# Side-chain edits at the interface of a minibinder designed against PtsN

The target was PtsN, the PTS IIA-like nitrogen regulatory protein of Gammaproteobacteria, and the starting design was an 84-residue minibinder. Nothing was measured in the laboratory: all structures and effects on binding were computed.

Target sequence: MMQLKEFLTPAQVLVDVNVTSKKRALEVIAKTVAATCASVDEQQVFDQLIDRERLGTTGFGNGVAIPHCRMESCEEPIVAIMKLATGIDFDAVDDQPVDILIGLVVPAEATDEHLQLLKQIAELLSNSELCKQIRATTDNQQLYQIIVNGVGNT

Starting design: QSLSELGDDGVDALIKLGKKYSSFDDIVDDFIKFMKKKLSPYFKGDSSEFFKEAKEYIKKNPKNDFDLLFFYLKFANRLKKLNQ

This is the structural model for those sequences.
Amino acid sequence: MMQLKEFLTPAQVLVDVNVTSKKRALEVIAKTVAATCASVDEQQVFDQLIDRERLGTTGFGNGVAIPHCRMESCEEPIVAIMKLATGIDFDAVDDQPVDILIGLVVPAEATDEHLQLLKQIAELLSNSELCKQIRATTDNQQLYQIIVNGVGNT
Amino acid sequence: QSLSELGDDGVDALIKLGKKYSSFDDIVDDFIKFMKKKLSPYFKGDSSEFFKEAKEYIKKNPKNDFDLLFFYLKFANRLKKLNQ
């Protein structure tokens, strides 16, 4: 079974990110994804994230969003994790501003394993105690460890 | 049911429907029936209009099983929290 921790390094985890809009947040996610995987183009990632977002918010609730898209140039899942310094309007289902984002880019031909990965991310971010720990950290190495250890505790 | 169990059920349902149907519209039709079965207990009243609107919303724009799963998980989480 595909596990979230298999797709993470500390370089994919950002803390204290200063953005003021959904568009800017998605730009940072796209930059991080493209820095993680040379086969995907930053502008194309951003365009796909924006296009997906326009179909309906990826704001999950409780200050969390899971921006995601499929891409033909993507051969394996790519994850970016971002804790914002200040929450932003994300049109989330509960109208709460979003300050925790996990971006997920998957191949165009998503498999059963990619569905499992989305489920794992959603379960992780539904955990209020874990989100509290995420909000308390200002160190990307610490945030990386919180996520990796939190997957094991669900 | 926990969110983890609801999530497992959702993934399993989409895998089965993808094997059964080649048309995304047919997958959506049966996945909405699945959602109604799984999520209706968390509504305080009649849920039928919600699921009718959800079906129309999903079919209005091209989407895939990944986005359908996200839709299900989002509302499963929301409904469970409203019942706490």

The binder met the target mainly through its first and fourth helices. Helix 1 lay along the target's helical stretch from Asp112 to Glu123. From helix 4, Phe66, Leu69, Phe70 and Leu73 covered a largely nonpolar surface that included the target's Phe60, Ile66, His68, Leu115 and Leu118. Nearby, the binder's Asp65 and Asp67 formed salt bridges with the target's Arg70 and Arg52, respectively. Each candidate was compared with the parent sequence, meaning the best design up to that point.

1. N64H was flagged for a large predicted loss of affinity. Asn64, in the binder loop before helix 4, had rested against the target's Arg70, whereas histidine found no stable partner. The bulkier ring may have fitted poorly there, although the small contact changes hardly explained so large a drop.

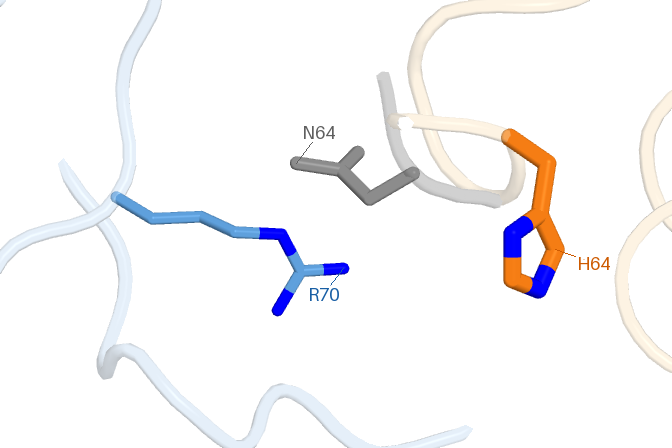
N64H beside target Arg70, with the old side chain in gray, the new one in orange and target residues in blue. Only one of the repeated predictions is pictured each time, with dashes for its possible hydrogen bonds; only those that persist from model to model count as bonds in the text.

2. For S4V+N77H, the computed call was much worse. In the parent, Ser4 of helix 1 hydrogen-bonded to the target's Glu123, and Asn77 of helix 4 touched the target's Phe60. The candidate could not be placed reliably on the target. Valine lacks serine's hydroxyl, but the effects of the two edits could not be separated.

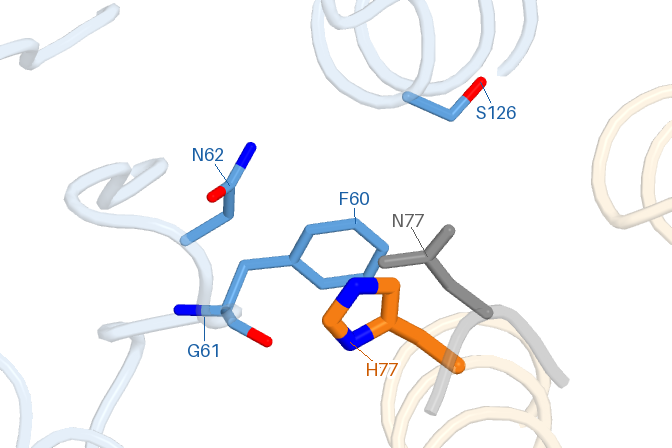
N77H with target Phe60, Gly61, Asn62 and Ser126.

3. Under L69K, predicted binding was far weaker. The binder's Leu69 had nestled against the target's Leu115 and Leu118, and with lysine no dependable binding mode emerged. Burying a charge against those leucines was probably too costly.

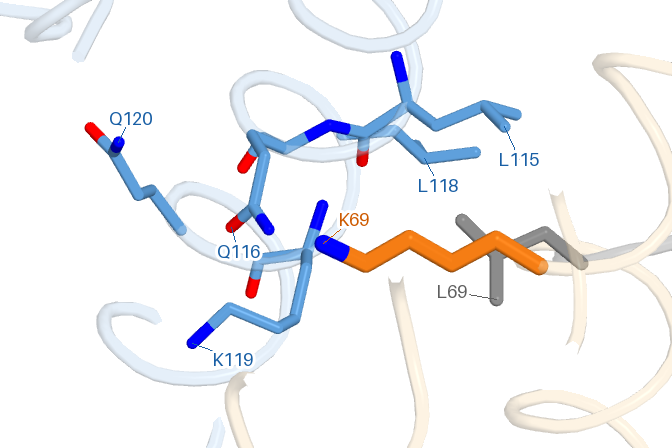
L69K, overlaid on the parent's pose, near target Leu115, Leu118 and Lys119.

4. G7A was flagged for a predicted gain in affinity. Gly7 of helix 1 had only grazed the target's Lys119, while alanine met both Lys119 and Glu123. The methyl group plausibly filled a small gap, and alanine also favors helix formation. Although the binder's Asp8 and Leu73 lost their packing against Lys119, this candidate became the parent sequence.

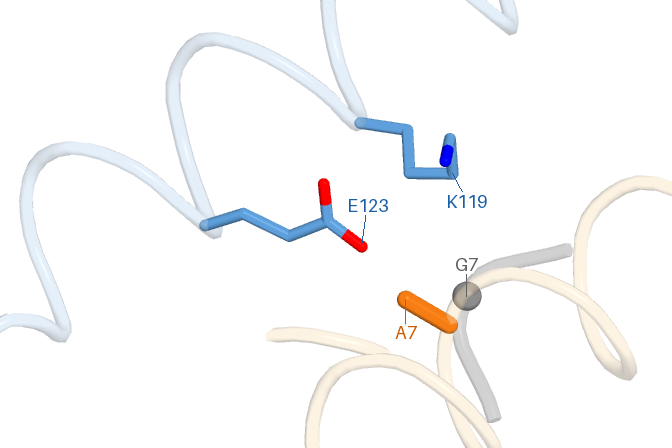
G7A with target Lys119 and Glu123.

5. The computed call on L3F+S4K was better. Near the start of helix 1, Leu3 had scarcely reached the target's Ser126, but phenylalanine spread across Phe60, Ala122, Glu123 and Ser126. Lys4 replaced serine's hydrogen bond to Glu123 with a salt bridge, while approaching the like-charged target Lys119. Either edit could have contributed, and both were carried forward.

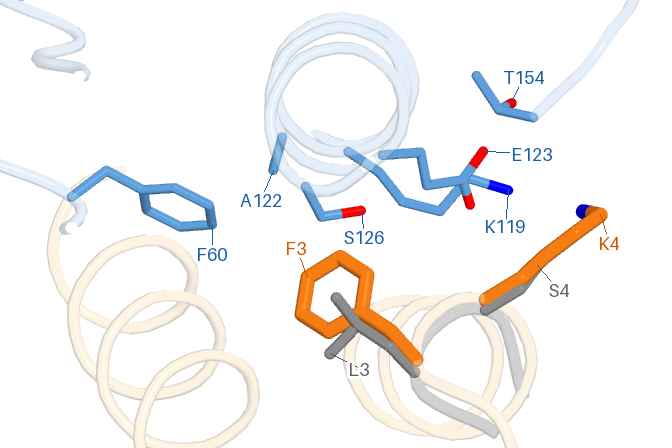
L3F+S4K with target Phe60, Lys119, Ala122, Glu123 and Ser126.

6. Under F70V, modelled binding was much poorer. The binder's Phe70 had spanned the target's Thr58, Phe60, Ile66, His68 and Leu118, of which valine kept only His68 and Leu118. The binder's Phe3 also lost touch with Phe60. The small side chain probably left a hollow in the middle of the interface.

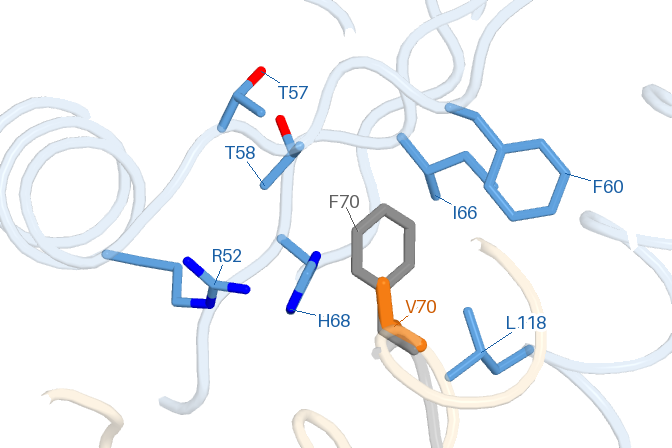
F70V with target Thr58, Phe60, Ile66, His68 and Leu118.

7. F3T was flagged for a predicted loss of affinity. Threonine gave up the ring's broad contact and merely brushed the target's Ser126. The binder's Lys4 also lost its salt bridge, and its Lys81 lost hydrogen bonds to the target's Ser126 and Ser128. This single edit suggested that the ring at position 3 was valuable in its own right.

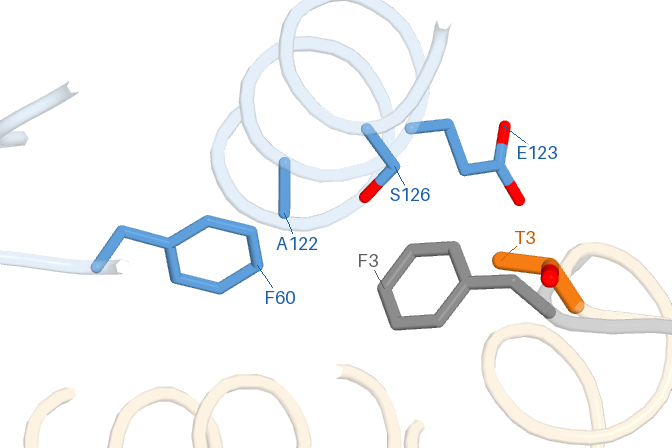
F3T with target Phe60, Ala122, Glu123 and Ser126.

8. For F70I, the computed call was worse. Like valine, isoleucine retained the target's His68 and Leu118 but missed Thr58, Phe60 and Ile66. Its extra carbon may have softened the penalty, yet neither branched side chain had the reach of phenylalanine.

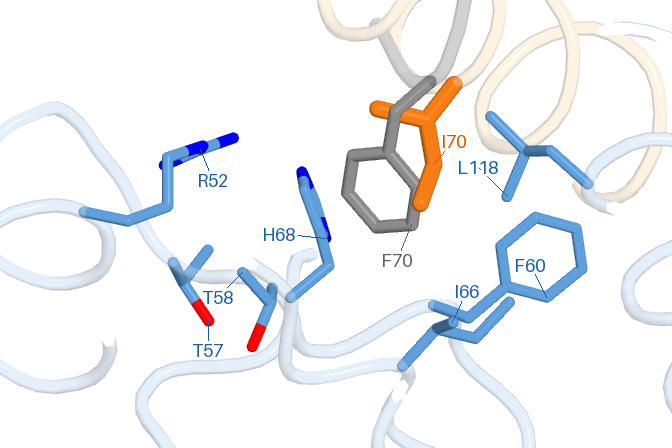
F70I with target Thr58, Phe60, Ile66, His68 and Leu118.

9. Under K63F, predicted binding was stronger. Lys63, in the binder loop, had made only glancing contact with the target's Leu55. Phenylalanine settled against that leucine, as did the binder's Pro62 and Asp67, although Asp67 lost its hydrogen bond to the target's His68. Covering a nonpolar side chain with an aromatic ring probably accounted for the gain, and K63F joined the parent sequence.

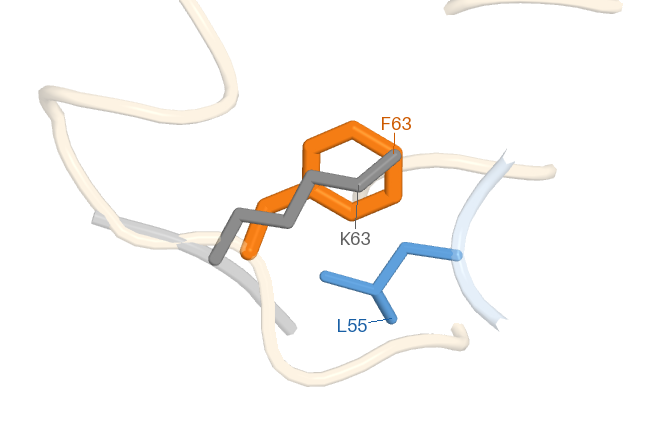
K63F with target Leu55.

10. K74A was flagged as making little difference to predicted affinity. Lys74 of helix 4 had hydrogen-bonded to the backbone of the target's Thr57 and lain against Phe60 and Val93. Alanine kept only Phe60, so the other interactions apparently added little net benefit. The parent was retained.

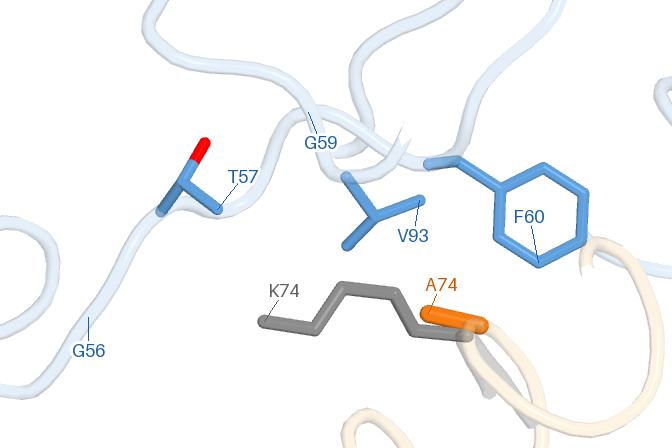
K74A with target Thr57, Phe60 and Val93.

11. The computed call on F75L was essentially no difference. The binder's Phe75 had touched the target's Val93, whereas leucine made no lasting contact. The binder's Asn77 meanwhile gained a hydrogen bond to the backbone of the target's Phe60. The Val93 contact appeared dispensable, though the edit was not adopted.

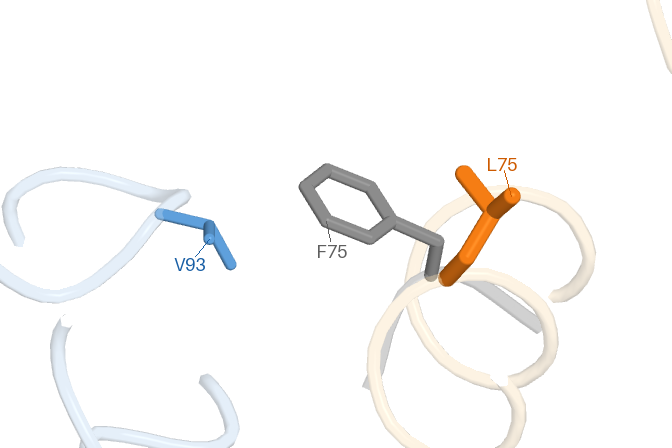
F75L with target Val93.

12. Under L73F+N77H, modelled binding was largely unaffected. In helix 4, Phe73 extended leucine's contact with the target's Ala122 to Leu118 and Lys119. His77 stayed against the target's Phe60, hydrogen-bonded to its backbone and reached Ser126, while the binder's Lys81 lost its bond to Ser126. The added contacts brought no net gain, and neither edit was kept. Histidine's tolerance here cast suspicion on S4V in candidate 2, although the surrounding sequence differed.

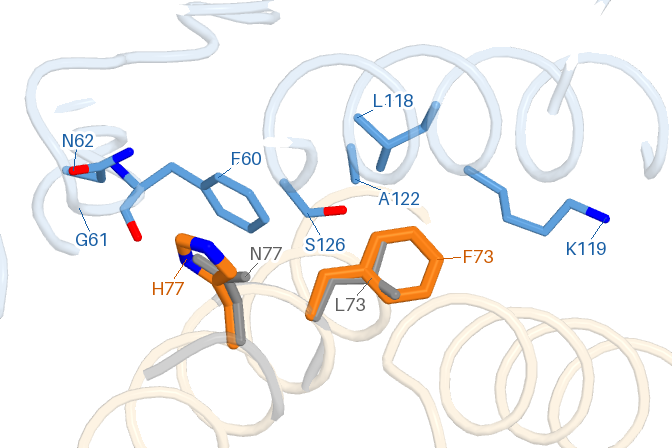
L73F+N77H with target Phe60, Leu118, Lys119, Ala122 and Ser126.

13. K4S+R78Y was flagged as roughly neutral for predicted affinity. In the current parent, the binder's Lys4 lay near the target's Lys119 without its earlier salt bridge, and serine restored the hydrogen bond to Glu123. Tyr78 of helix 4 met the target's Val93 and Asp94, as arginine had. Neither edit was adopted, but the result hinted that Phe3 had mattered more than Lys4 in candidate 5.

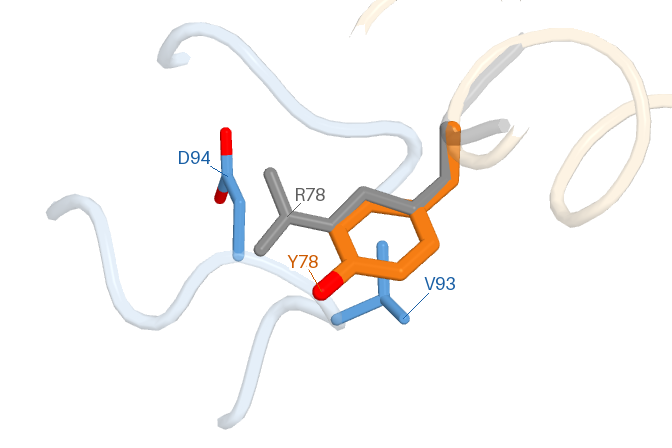
R78Y with target Val93 and Asp94.

14. For D67I, the computed call was far worse. The binder's Asp67 had formed a salt bridge with the target's Arg52 and touched Leu55. With isoleucine, the pose became uncertain. Replacing the arginine's counter-charge with a branched hydrocarbon was a likely cause.

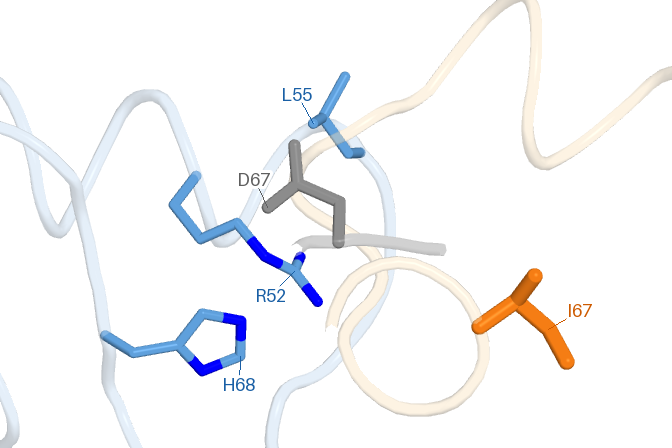
D67I, overlaid on the parent's pose, with target Arg52, Leu55 and His68.

15. Under V11G+F66H, predicted binding fell sharply. Val11 of helix 1 had leaned on the target's Gln116 and Lys119, whereas glycine only skimmed Lys119. Phe66 of helix 4 had sat among the target's His68, Arg70, Leu104, Val106, His114 and Leu118; histidine held only Arg70, to which it hydrogen-bonded. New polar bonds from the binder's Asp12 did not compensate. Emptying that pocket seemed costly, but glycine may also have weakened helix 1, so neither edit could be singled out.

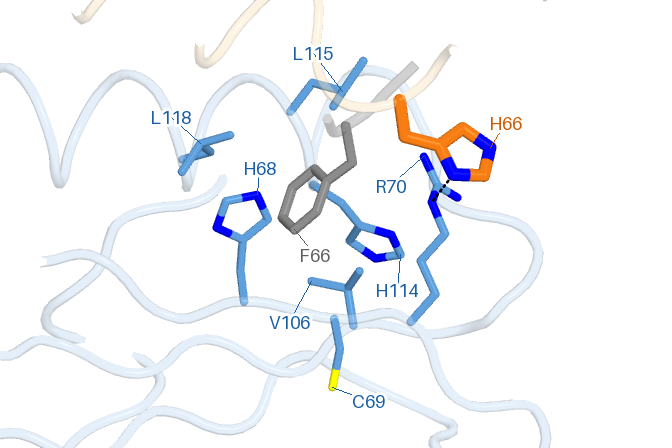
F66H with target His68, Arg70, Val106, His114 and Leu118.

16. P62K was flagged as leaving predicted affinity about the same. The binder's loop residue Pro62 had touched the target's Leu55, while lysine had no consistent partner. Phe63 still covered Leu55, which may have made the proline's contact redundant. The parent was kept.

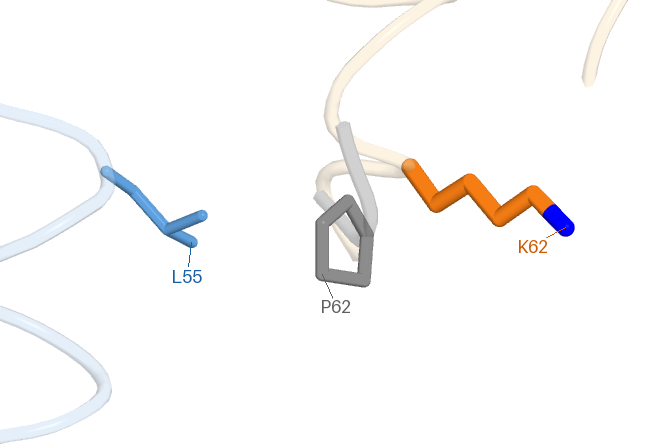
P62K with target Leu55.

The best design overall was candidate 9, carrying L3F+S4K+G7A+K63F. It was predicted to bind far better than the starting design, and its interface was modelled with confidence.

Final design: QSFKELADDGVDALIKLGKKYSSFDDIVDDFIKFMKKKLSPYFKGDSSEFFKEAKEYIKKNPFNDFDLLFFYLKFANRLKKLNQ

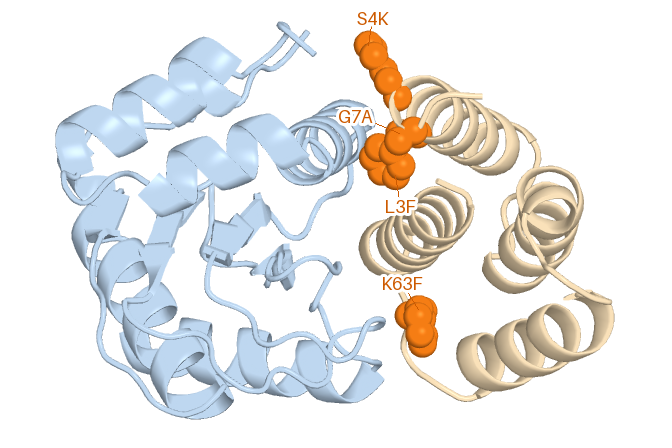
The final complex, with the target in pale blue, the binder in pale orange and side chains that differ from the start as orange spheres.

For this target, the predictions favored a nonpolar core on binder helix 4: phenylalanine at position 70 reaching the target's Phe60 and Ile66, leucine at 69 against Leu115 and Leu118, and probably phenylalanine at 66 in the pocket by Leu104 and Val106. Beside this core, they favored aspartate at 67 opposite the target's Arg52, and asparagine over histidine at 64. Further gains came from aromatic rings at 3 and 63, covering the target's Ala122 region and Leu55, and from alanine at 7.

Binder positions 62, 74 and 75 tolerated the edits tried, as did 73, 77 and 78 within paired edits, while position 4 appeared to accept either serine or lysine. The changes to avoid, by these predictions, were smaller side chains at 3 or 70, a charge at 69, a hydrophobic replacement for the acid at 67, and the combinations V11G+F66H and S4V+N77H.